# Supplementary Note: Sequence Changes in a Minibinder Against Nicotinamide-Nucleotide Amidase

The target is a bacterial nicotinamide-nucleotide amidase, possibly one domain of the full protein. The binder is a 63-residue minibinder. Mutants are described in order, each compared with the best design so far. The structures and the outcomes alike are computed: every effect comes from a model's prediction of the interface, and no experiment has confirmed any of them.

Target sequence: MELHISLSQKLGALLRDNQHVMTTAESCTGGGVASAVTDVAGSSQWFDRAFVTYSNAAKMEMLGVSEATLAQHGAVSEPVVKEMVLGALQHSHATIGVAISGIAGPDGGSEDKPVGTVCFGFADQPGWLQIETCHFAGDRATVRAKAVTHALNVICQHLED

Starting binder sequence: QYEDLRPVERRYNGFIYLDVYDGDERVAVLMATEEELERDVEFYYRGRRYRFRRRRGRVERLR

A model of the two together, with the target as the first chain:
Amino acid sequence: MELHISLSQKLGALLRDNQHVMTTAESCTGGGVASAVTDVAGSSQWFDRAFVTYSNAAKMEMLGVSEATLAQHGAVSEPVVKEMVLGALQHSHATIGVAISGIAGPDGGSEDKPVGTVCFGFADQPGWLQIETCHFAGDRATVRAKAVTHALNVICQHLED
Amino acid sequence: QYEDLRPVERRYNGFIYLDVYDGDERVAVLMATEEELERDVEFYYRGRRYRFRRRRGRVERLR
Repeated sequence: MELHISLSQKLGALLRDNQHVMTTAESCTGGGVASAVTDVAGSSQWFDRAFVTYSNAAKMEMLGVSEATLAQHGAVSEPVVKEMVLGALQHSHATIGVAISGIAGPDGGSEDKPVGTVCFGFADQPGWLQIETCHFAGDRATVRAKAVTHALNVICQHLED
Repeated sequence: QYEDLRPVERRYNGFIYLDVYDGDERVAVLMATEEELERDVEFYYRGRRYRFRRRRGRVERLR
């Protein structure tokens, strides 16, 4: 978990330098992205809020994810994380965000979506939208840690471009 | 059309990624450690299991 501090410091500098304020919409990571970002002193300057939407009801109620999208695609899906990240931006003061929904294990996987499947939605106010499906090896803690790292990496890389 | 999936290795911030392509479409992003790549990294796509491993410095699909 402490492996993220230098990455979080890099992200904070990039967010501040680009005048961005971040939000998160987290399911399987349980708030781990928000925790990593806020480990940096002064992070209230570039972090607004986290939505920890661990149930389908929370995704619908907090972020406006449609019941139809959840029914058709399941919570761990690209359409759902797209709606989650757009909802997080709409319901916050943030200008950039990440949504994460996945199967950290040890249970919950299927043949088509095995344990370690994690979907990401990234968006910002200028119009960036990046939707991905990632696969992380390892136990529950490792999958969650890799998902947090990936979320920070993608935003860093985007802001450096 | 089903084609063999092609992994493309990239590195960012000290982490190893595999971008997995089906033709020209990237269908998945994997993150793995070097230790995991010395063994099998498994990926399920459209009901099939694919395995990736580092061989002679390159990441290659097994079977």

## The site

The binder faces a mixed surface on the target. One part is helical and largely polar, with K10, K146, T149, H150, N153, Q157 and E160. Another is an exposed strand running through E132, T133, C134, H135 and F136. A loop containing E111, D112 and P114 borders the site.

In the starting model, binder strand 3 pairs with the target strand: the backbone of V29 hydrogen-bonds with the backbones of T133 and H135, while its side chain lies against C134. Nearby, M31 covers F136, K146, T149 and H150. Binder residues Y12, N13, F15 and Y17 face the target helices. Two salt bridges flank the strand pairing, R26 with E132 and E36 with K146. On binder strand 4, F43 rests on H135 and Y44 on P114.

## 1. Mutant Y44F

The sequence containing Y44F is predicted to bind the target with unchanged tightness, so the best design so far keeps Y44. This residue sits on binder strand 4, at the edge of the interface, where its ring lies against target P114. Phenylalanine keeps the ring, loses the hydroxyl and makes the same contact. The likely reason for the flat result is that the hydroxyl had no partner on the target to lose.

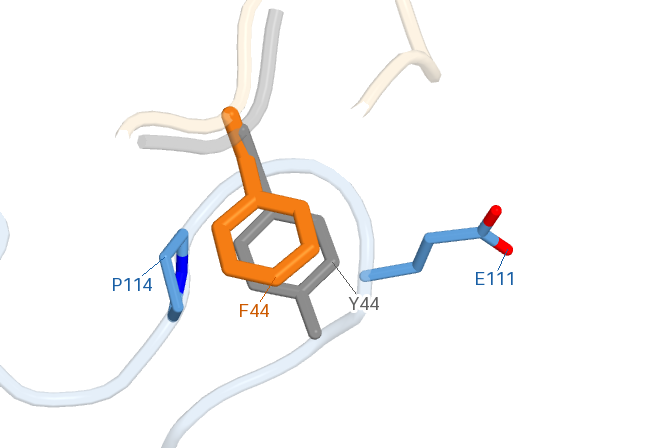
Close-up of Y44F, with the old side chain in gray, the new one in orange and target residues E111 and P114 in blue. Each close-up shows one of several predicted models, with close polar atoms joined by dashes; the text follows the consensus of the predictions, so the two can differ.

## 2. Mutant F15N

Under F15N, predicted affinity for the target goes up, and the mutation is carried forward. Position 15 is on binder strand 2, facing the target helices. The original phenylalanine lies against T149 and N153, both polar. Asparagine gives up that aromatic contact and hydrogen-bonds to N153 instead. A plausible inference is that a polar side chain suits this polar patch better than a greasy ring does.

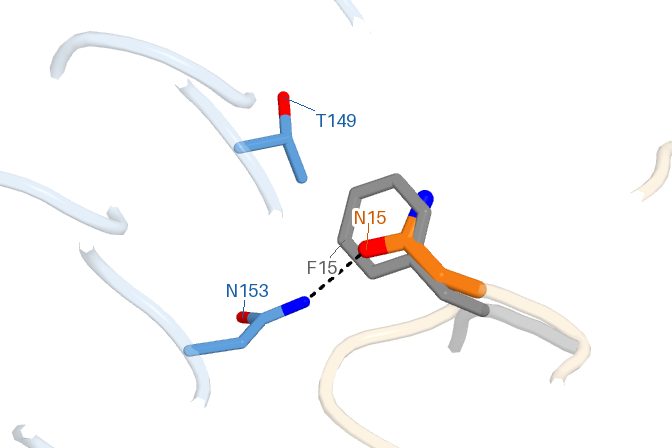
Close-up of F15N beside target residues T149 and N153.

## 3. Mutant R10A + Y17W + E36I

When R10A + Y17W + E36I is applied, contact with the target should weaken, by a large margin, and the best design so far is retained. In that design, R10 on strand 1 only grazes target Q157. Y17 on strand 2 hydrogen-bonds to H150 and N153 and lies against H150, and E36 on helix 1 forms a salt bridge with K146. The model does not settle on a trustworthy placement for the mutant, so its new contacts cannot be read. The mutations remove two charges and a tyrosine hydroxyl together, and this mutant cannot say which change matters most.

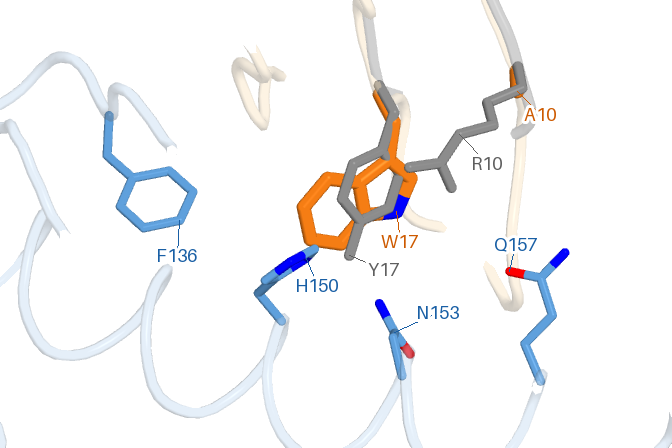
Close-up of Y17W and R10A, with the mutant laid onto the earlier design's pose, beside target residues F136, H150, N153 and Q157.

## 4. Mutant R26K

The R26K variant's affinity for the target is estimated to be close to that of the running best, which therefore keeps R26. This residue is on binder strand 3, where arginine forms a salt bridge with target E132. Lysine carries the same positive charge but shows no lasting contact with the target in the model. Since the prediction hardly moves when the salt bridge disappears, that bridge probably contributes little here.

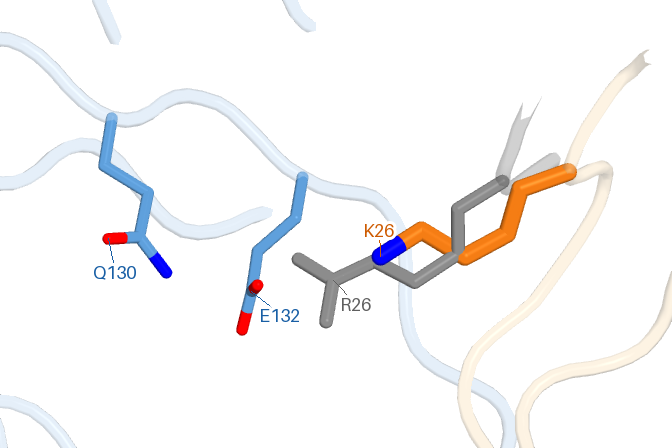
Close-up of R26K beside target residues Q130 and E132.

## 5. Mutant Y12F + N15E + Y17F

Introduced into the running best, Y12F + N15E + Y17F produces a large predicted loss in binding to the target, and none of the three is kept. Before the change, Y12 on strand 1 lies against N153, C156 and Q157, and its side chain hydrogen-bonds to K10, E160 and the backbone of Q157. N15 hydrogen-bonds to N153, and Y17 to H150 and N153. The mutant has no reliable modelled placement. Both phenylalanines lack the hydroxyl that tyrosine can use for hydrogen bonding, which may contribute, but the added charge at position 15 is not separated from their effect.

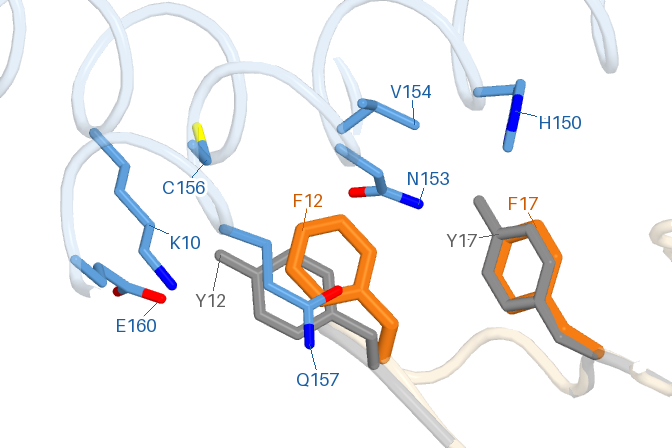
Close-up of Y12F and Y17F, with the mutant laid onto the earlier design's pose, beside target residues K10, H150, N153, V154, C156, Q157 and E160.

## 6. Mutant Y17E + L30M + M31F

The sequence containing Y17E + L30M + M31F is predicted to bind the target much more loosely, and the best design so far stands. The mutations replace Y17, with its hydrogen bonds to H150 and N153; L30 on strand 3, which lies against H135; and M31, which covers F136, K146, T149 and H150. The model gives no dependable arrangement for the new side chains. Y17E exchanges an aromatic residue for an acid, the sharpest chemical change of the three, yet the loss cannot be assigned to it alone.

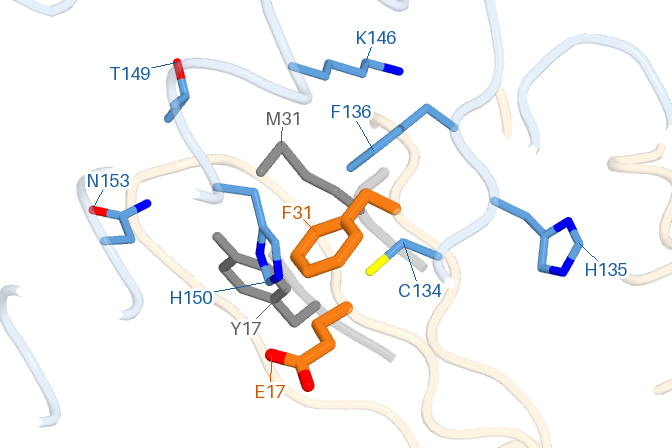
Close-up of M31F and Y17E beside target residues C134, H135, F136, K146, T149, H150 and N153.

## 7. Mutant N15D

Under N15D, predicted affinity for the target holds steady, and N15 remains in the best design so far. Asparagine and aspartate are nearly the same size, and each hydrogen-bonds to target N153 from binder strand 2. The added negative charge brings neither benefit nor penalty in the prediction. The shared hydrogen bond is the likely reason the two are interchangeable.

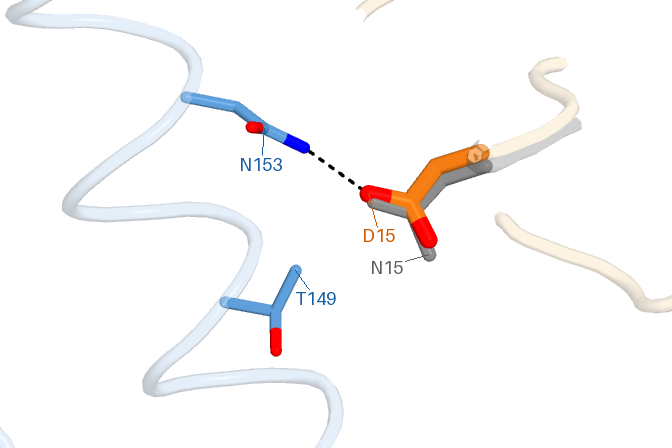
Close-up of N15D beside target residues T149 and N153.

## 8. Mutant F43Y

When F43Y is applied, contact with the target should persist unchanged, so F43 stays. Position 43 is on binder strand 4, opposite target H135. Both rings lie against that histidine, and the hydroxyl of tyrosine finds no hydrogen-bonding partner on the target in the model. Keeping the same aromatic contact probably explains the even result.

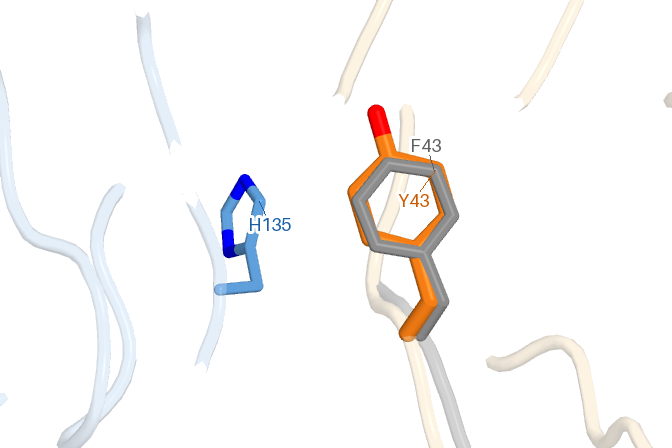
Close-up of F43Y beside target residue H135.

## 9. Mutant A28Q + V29N + F43N

The A28Q + V29N + F43N variant's affinity for the target is estimated to be far lower than that of the running best, and the mutations are dropped. A28 and V29 are neighbours on strand 3. A28 makes only slight contact with T133 and H135, and Q28 makes none that lasts. V29 loses its backbone pairing with T133 and H135, leaving N29 with marginal contacts to E132, C134 and H150. N43 merely brushes H135, where F43 lay against it. Binder N13 gains a contact with L7, but this does not offset the loss. The broken strand pairing is a likely contributor, though the mutant does not isolate its cause.

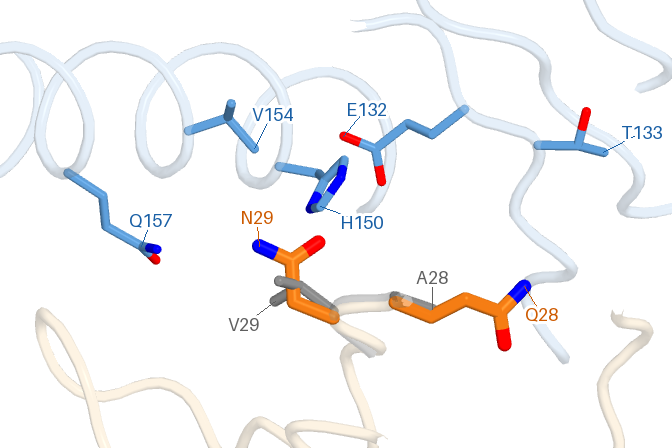
Close-up of V29N and A28Q, with the old binder laid onto the new pose, beside target residues E132, T133, H150, V154 and Q157.

## 10. Mutant V29S

Introduced into the running best, V29S produces a large predicted loss in binding to the target, and V29 is retained. This single mutation tests the centre of strand 3, where valine's side chain meets C134 and its backbone pairs with T133 and H135. With serine, the model no longer offers a placement worth trusting. Serine is smaller and polar, so the loss of valine's hydrophobic contact is a reasonable explanation.

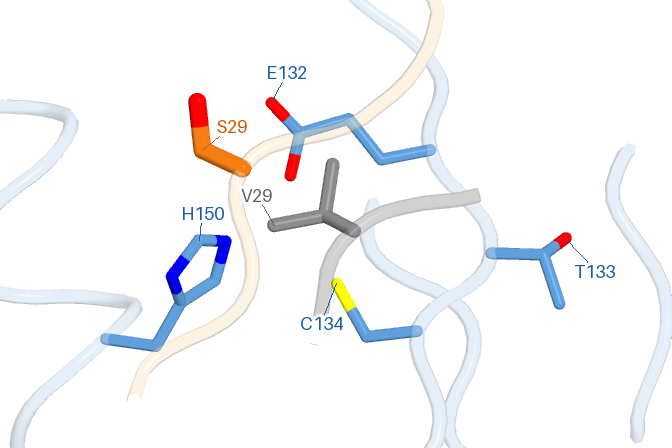
Close-up of V29S beside target residues E132, T133, C134 and H150.

## 11. Mutant L30F + E36Q + Y44N

The sequence containing L30F + E36Q + Y44N is predicted to bind the target much more loosely, and it is set aside. L30 lies against H135, E36 pairs with K146, and Y44 has only light contact with P114 and H135 in this comparison. No new contacts can be read with confidence. E36Q keeps much of glutamate's shape but removes its charge, and with it the salt bridge. That may matter, although the other two mutations share the result.

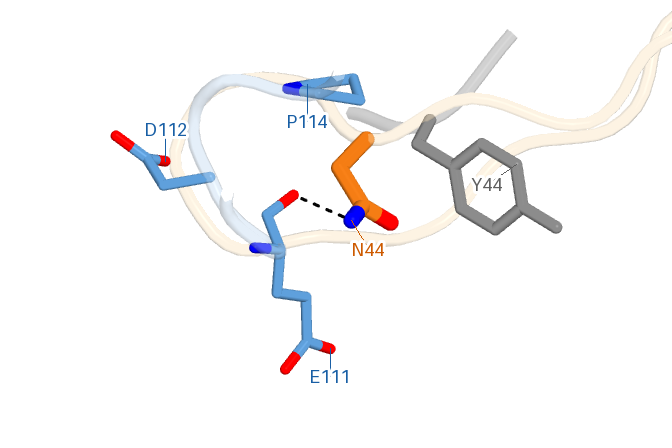
Close-up of Y44N beside target residues E111, D112 and P114.

## 12. Mutant E36A

Under E36A, predicted affinity for the target goes down sharply, and E36 stays. Here the helix 1 position is tested alone. Glutamate forms a salt bridge with target K146; alanine has no charge and too short a side chain to replace it. The modelled complex again lacks a dependable placement. Loss of the negative charge facing K146 is the simplest inference.

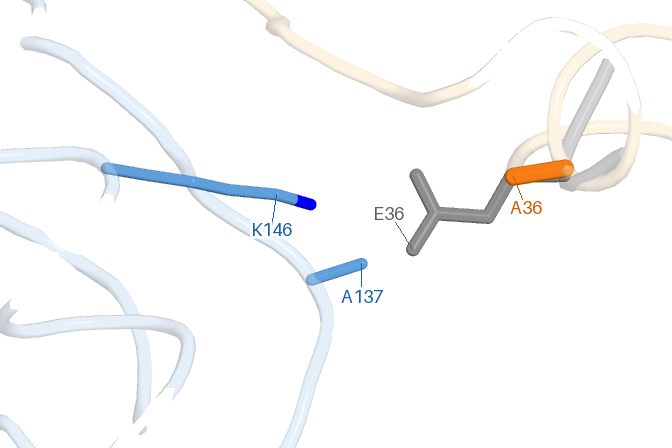
Close-up of E36A, with the mutant laid onto the earlier design's pose, beside target residues A137 and K146.

## 13. Mutant F43T

When F43T is applied, contact with the target should strengthen, and T43 joins N15 in the best design so far. Phenylalanine at this strand 4 position lies against H135. Threonine keeps a contact with that histidine and adds a hydrogen bond to it. The added bond probably accounts for the gain, since F43Y, which kept the ring without forming such a bond, left the prediction level.

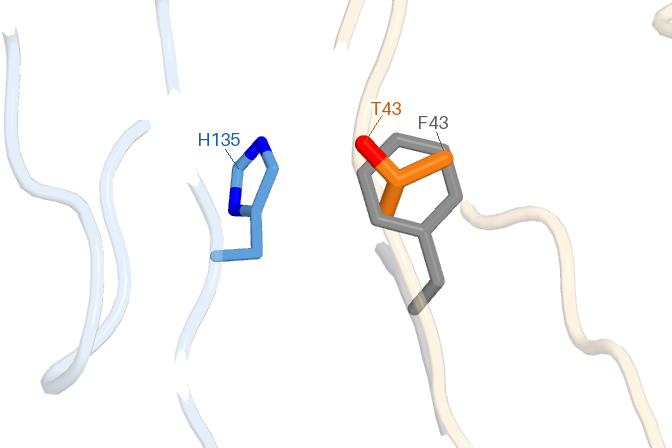
Close-up of F43T beside target residue H135.

## 14. Mutant Y44F

The Y44F variant's affinity for the target is estimated to be close to that of the running best, and Y44 is kept. This repeats the first mutation, now with N15 and T43 present. The ring moves from P114 to E111 and D112 in the model, without a predicted benefit. An uncharged ring has little to offer two acidic residues, which may be why the shift brings no gain.

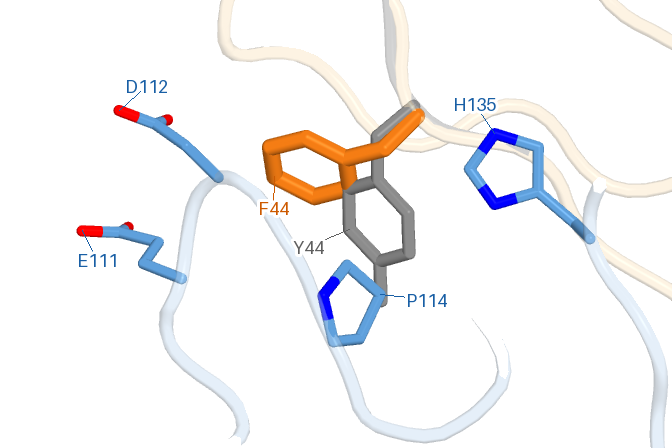
Close-up of Y44F beside target residues E111, D112, P114 and H135.

## 15. Mutant L30A + M31F + T43I

Introduced into the running best, L30A + M31F + T43I produces a large predicted loss in binding to the target, and all three are rejected. A30 retains only a trace of L30's contact with H135. F31 still covers F136, K146 and T149 and gains backbone pairing with H135, but loses contact with H150. I43 touches H135 without the hydrogen bond that T43 makes. These are modest losses for so large a drop, and the contacts do not fully explain it.

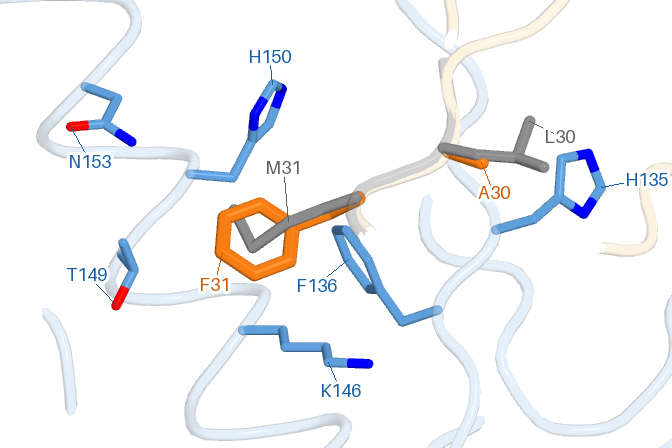
Close-up of M31F and L30A beside target residues H135, F136, K146, T149, H150 and N153.

## 16. Mutant R10E

The sequence containing R10E is predicted to bind the target much more loosely, so R10 remains. On strand 1, arginine has only slight contact with Q157, and the mutant has no reliable placement from which to read a replacement. The contacts alone do not explain the size of the effect. One possibility is that reversing the charge is unfavorable near the target's acidic E160.

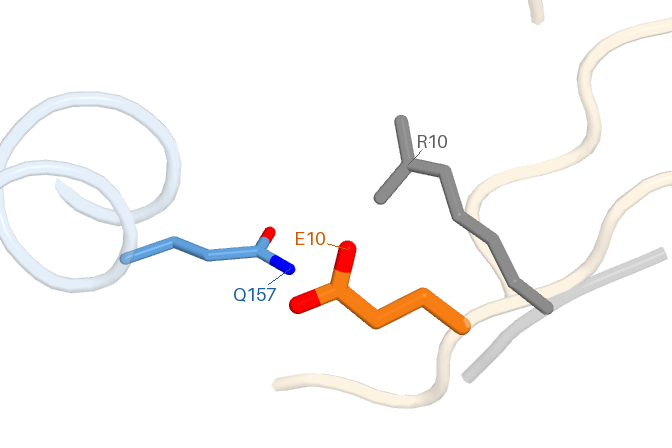
Close-up of R10E, with the mutant laid onto the earlier design's pose, beside target residue Q157.

## 17. Mutant A28D + L30M + Y44R

Under A28D + L30M + Y44R, predicted affinity for the target goes up, and all three mutations are carried forward. D28 hydrogen-bonds to H135 and lies against it, where A28 made only slight contact. R44 keeps the contact with P114 and adds a side-chain hydrogen bond to the backbone of E111. M30 touches H135 more lightly than L30 did, and Y12 loses its hydrogen bond to K10. The new polar contacts of D28 and R44 plausibly outweigh these losses, but the three contributions are not separated.

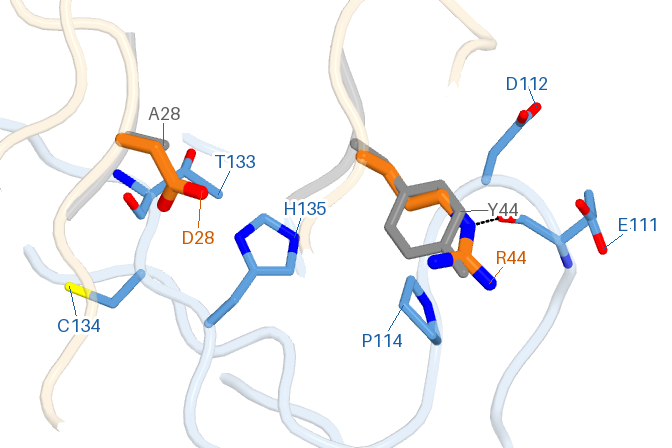
Close-up of Y44R and A28D beside target residues E111, D112, P114, T133, C134 and H135.

## The overall best design

The last mutant is the best design overall. It combines F15N, A28D, L30M, F43T and Y44R, and is predicted to bind far better than the starting design.

Final binder sequence: QYEDLRPVERRYNGNIYLDVYDGDERVDVMMATEEELERDVETRYRGRRYRFRRRRGRVERLR

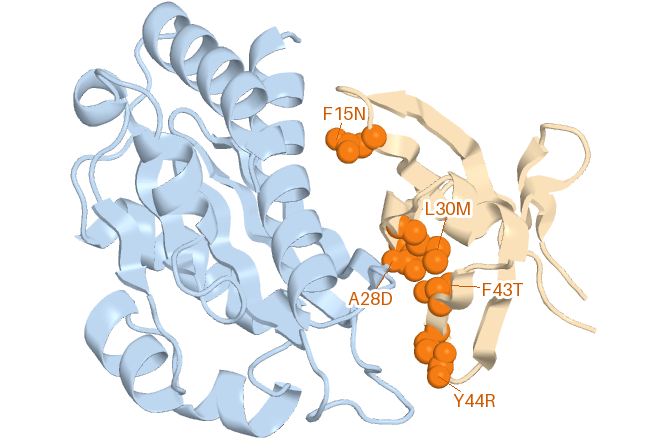
The whole final complex, with the target in pale blue, the binder in pale orange and the side chains that differ from the start as orange spheres.

## What this target wants from a binder

The predictions favor a hydrophobic residue at position 29, where valine meets C134 and its backbone pairs with the target strand; serine alone is costly there. They favor an acid at position 36 to face K146, since alanine alone is also costly. R10 is worth keeping despite its slight contact, because glutamate there brings a large predicted loss.

Against the polar helix, position 15 favors a small polar side chain that reaches N153, and asparagine and aspartate serve equally well. Y12 and Y17 make several contacts there and look worth preserving, though they were changed only in combinations. The same caution applies to M31.

Around H135, threonine at position 43 is favored over either aromatic residue tested. Aspartate at 28 and arginine at 44 add polar contacts to H135 and the E111 loop, but their benefit is known only jointly, with L30M. At position 26, arginine and lysine are predicted to perform alike, so that salt bridge is a lower priority. The main things to avoid are a polar residue at 29, loss of the negative charge at 36 and reversal of the charge at 10.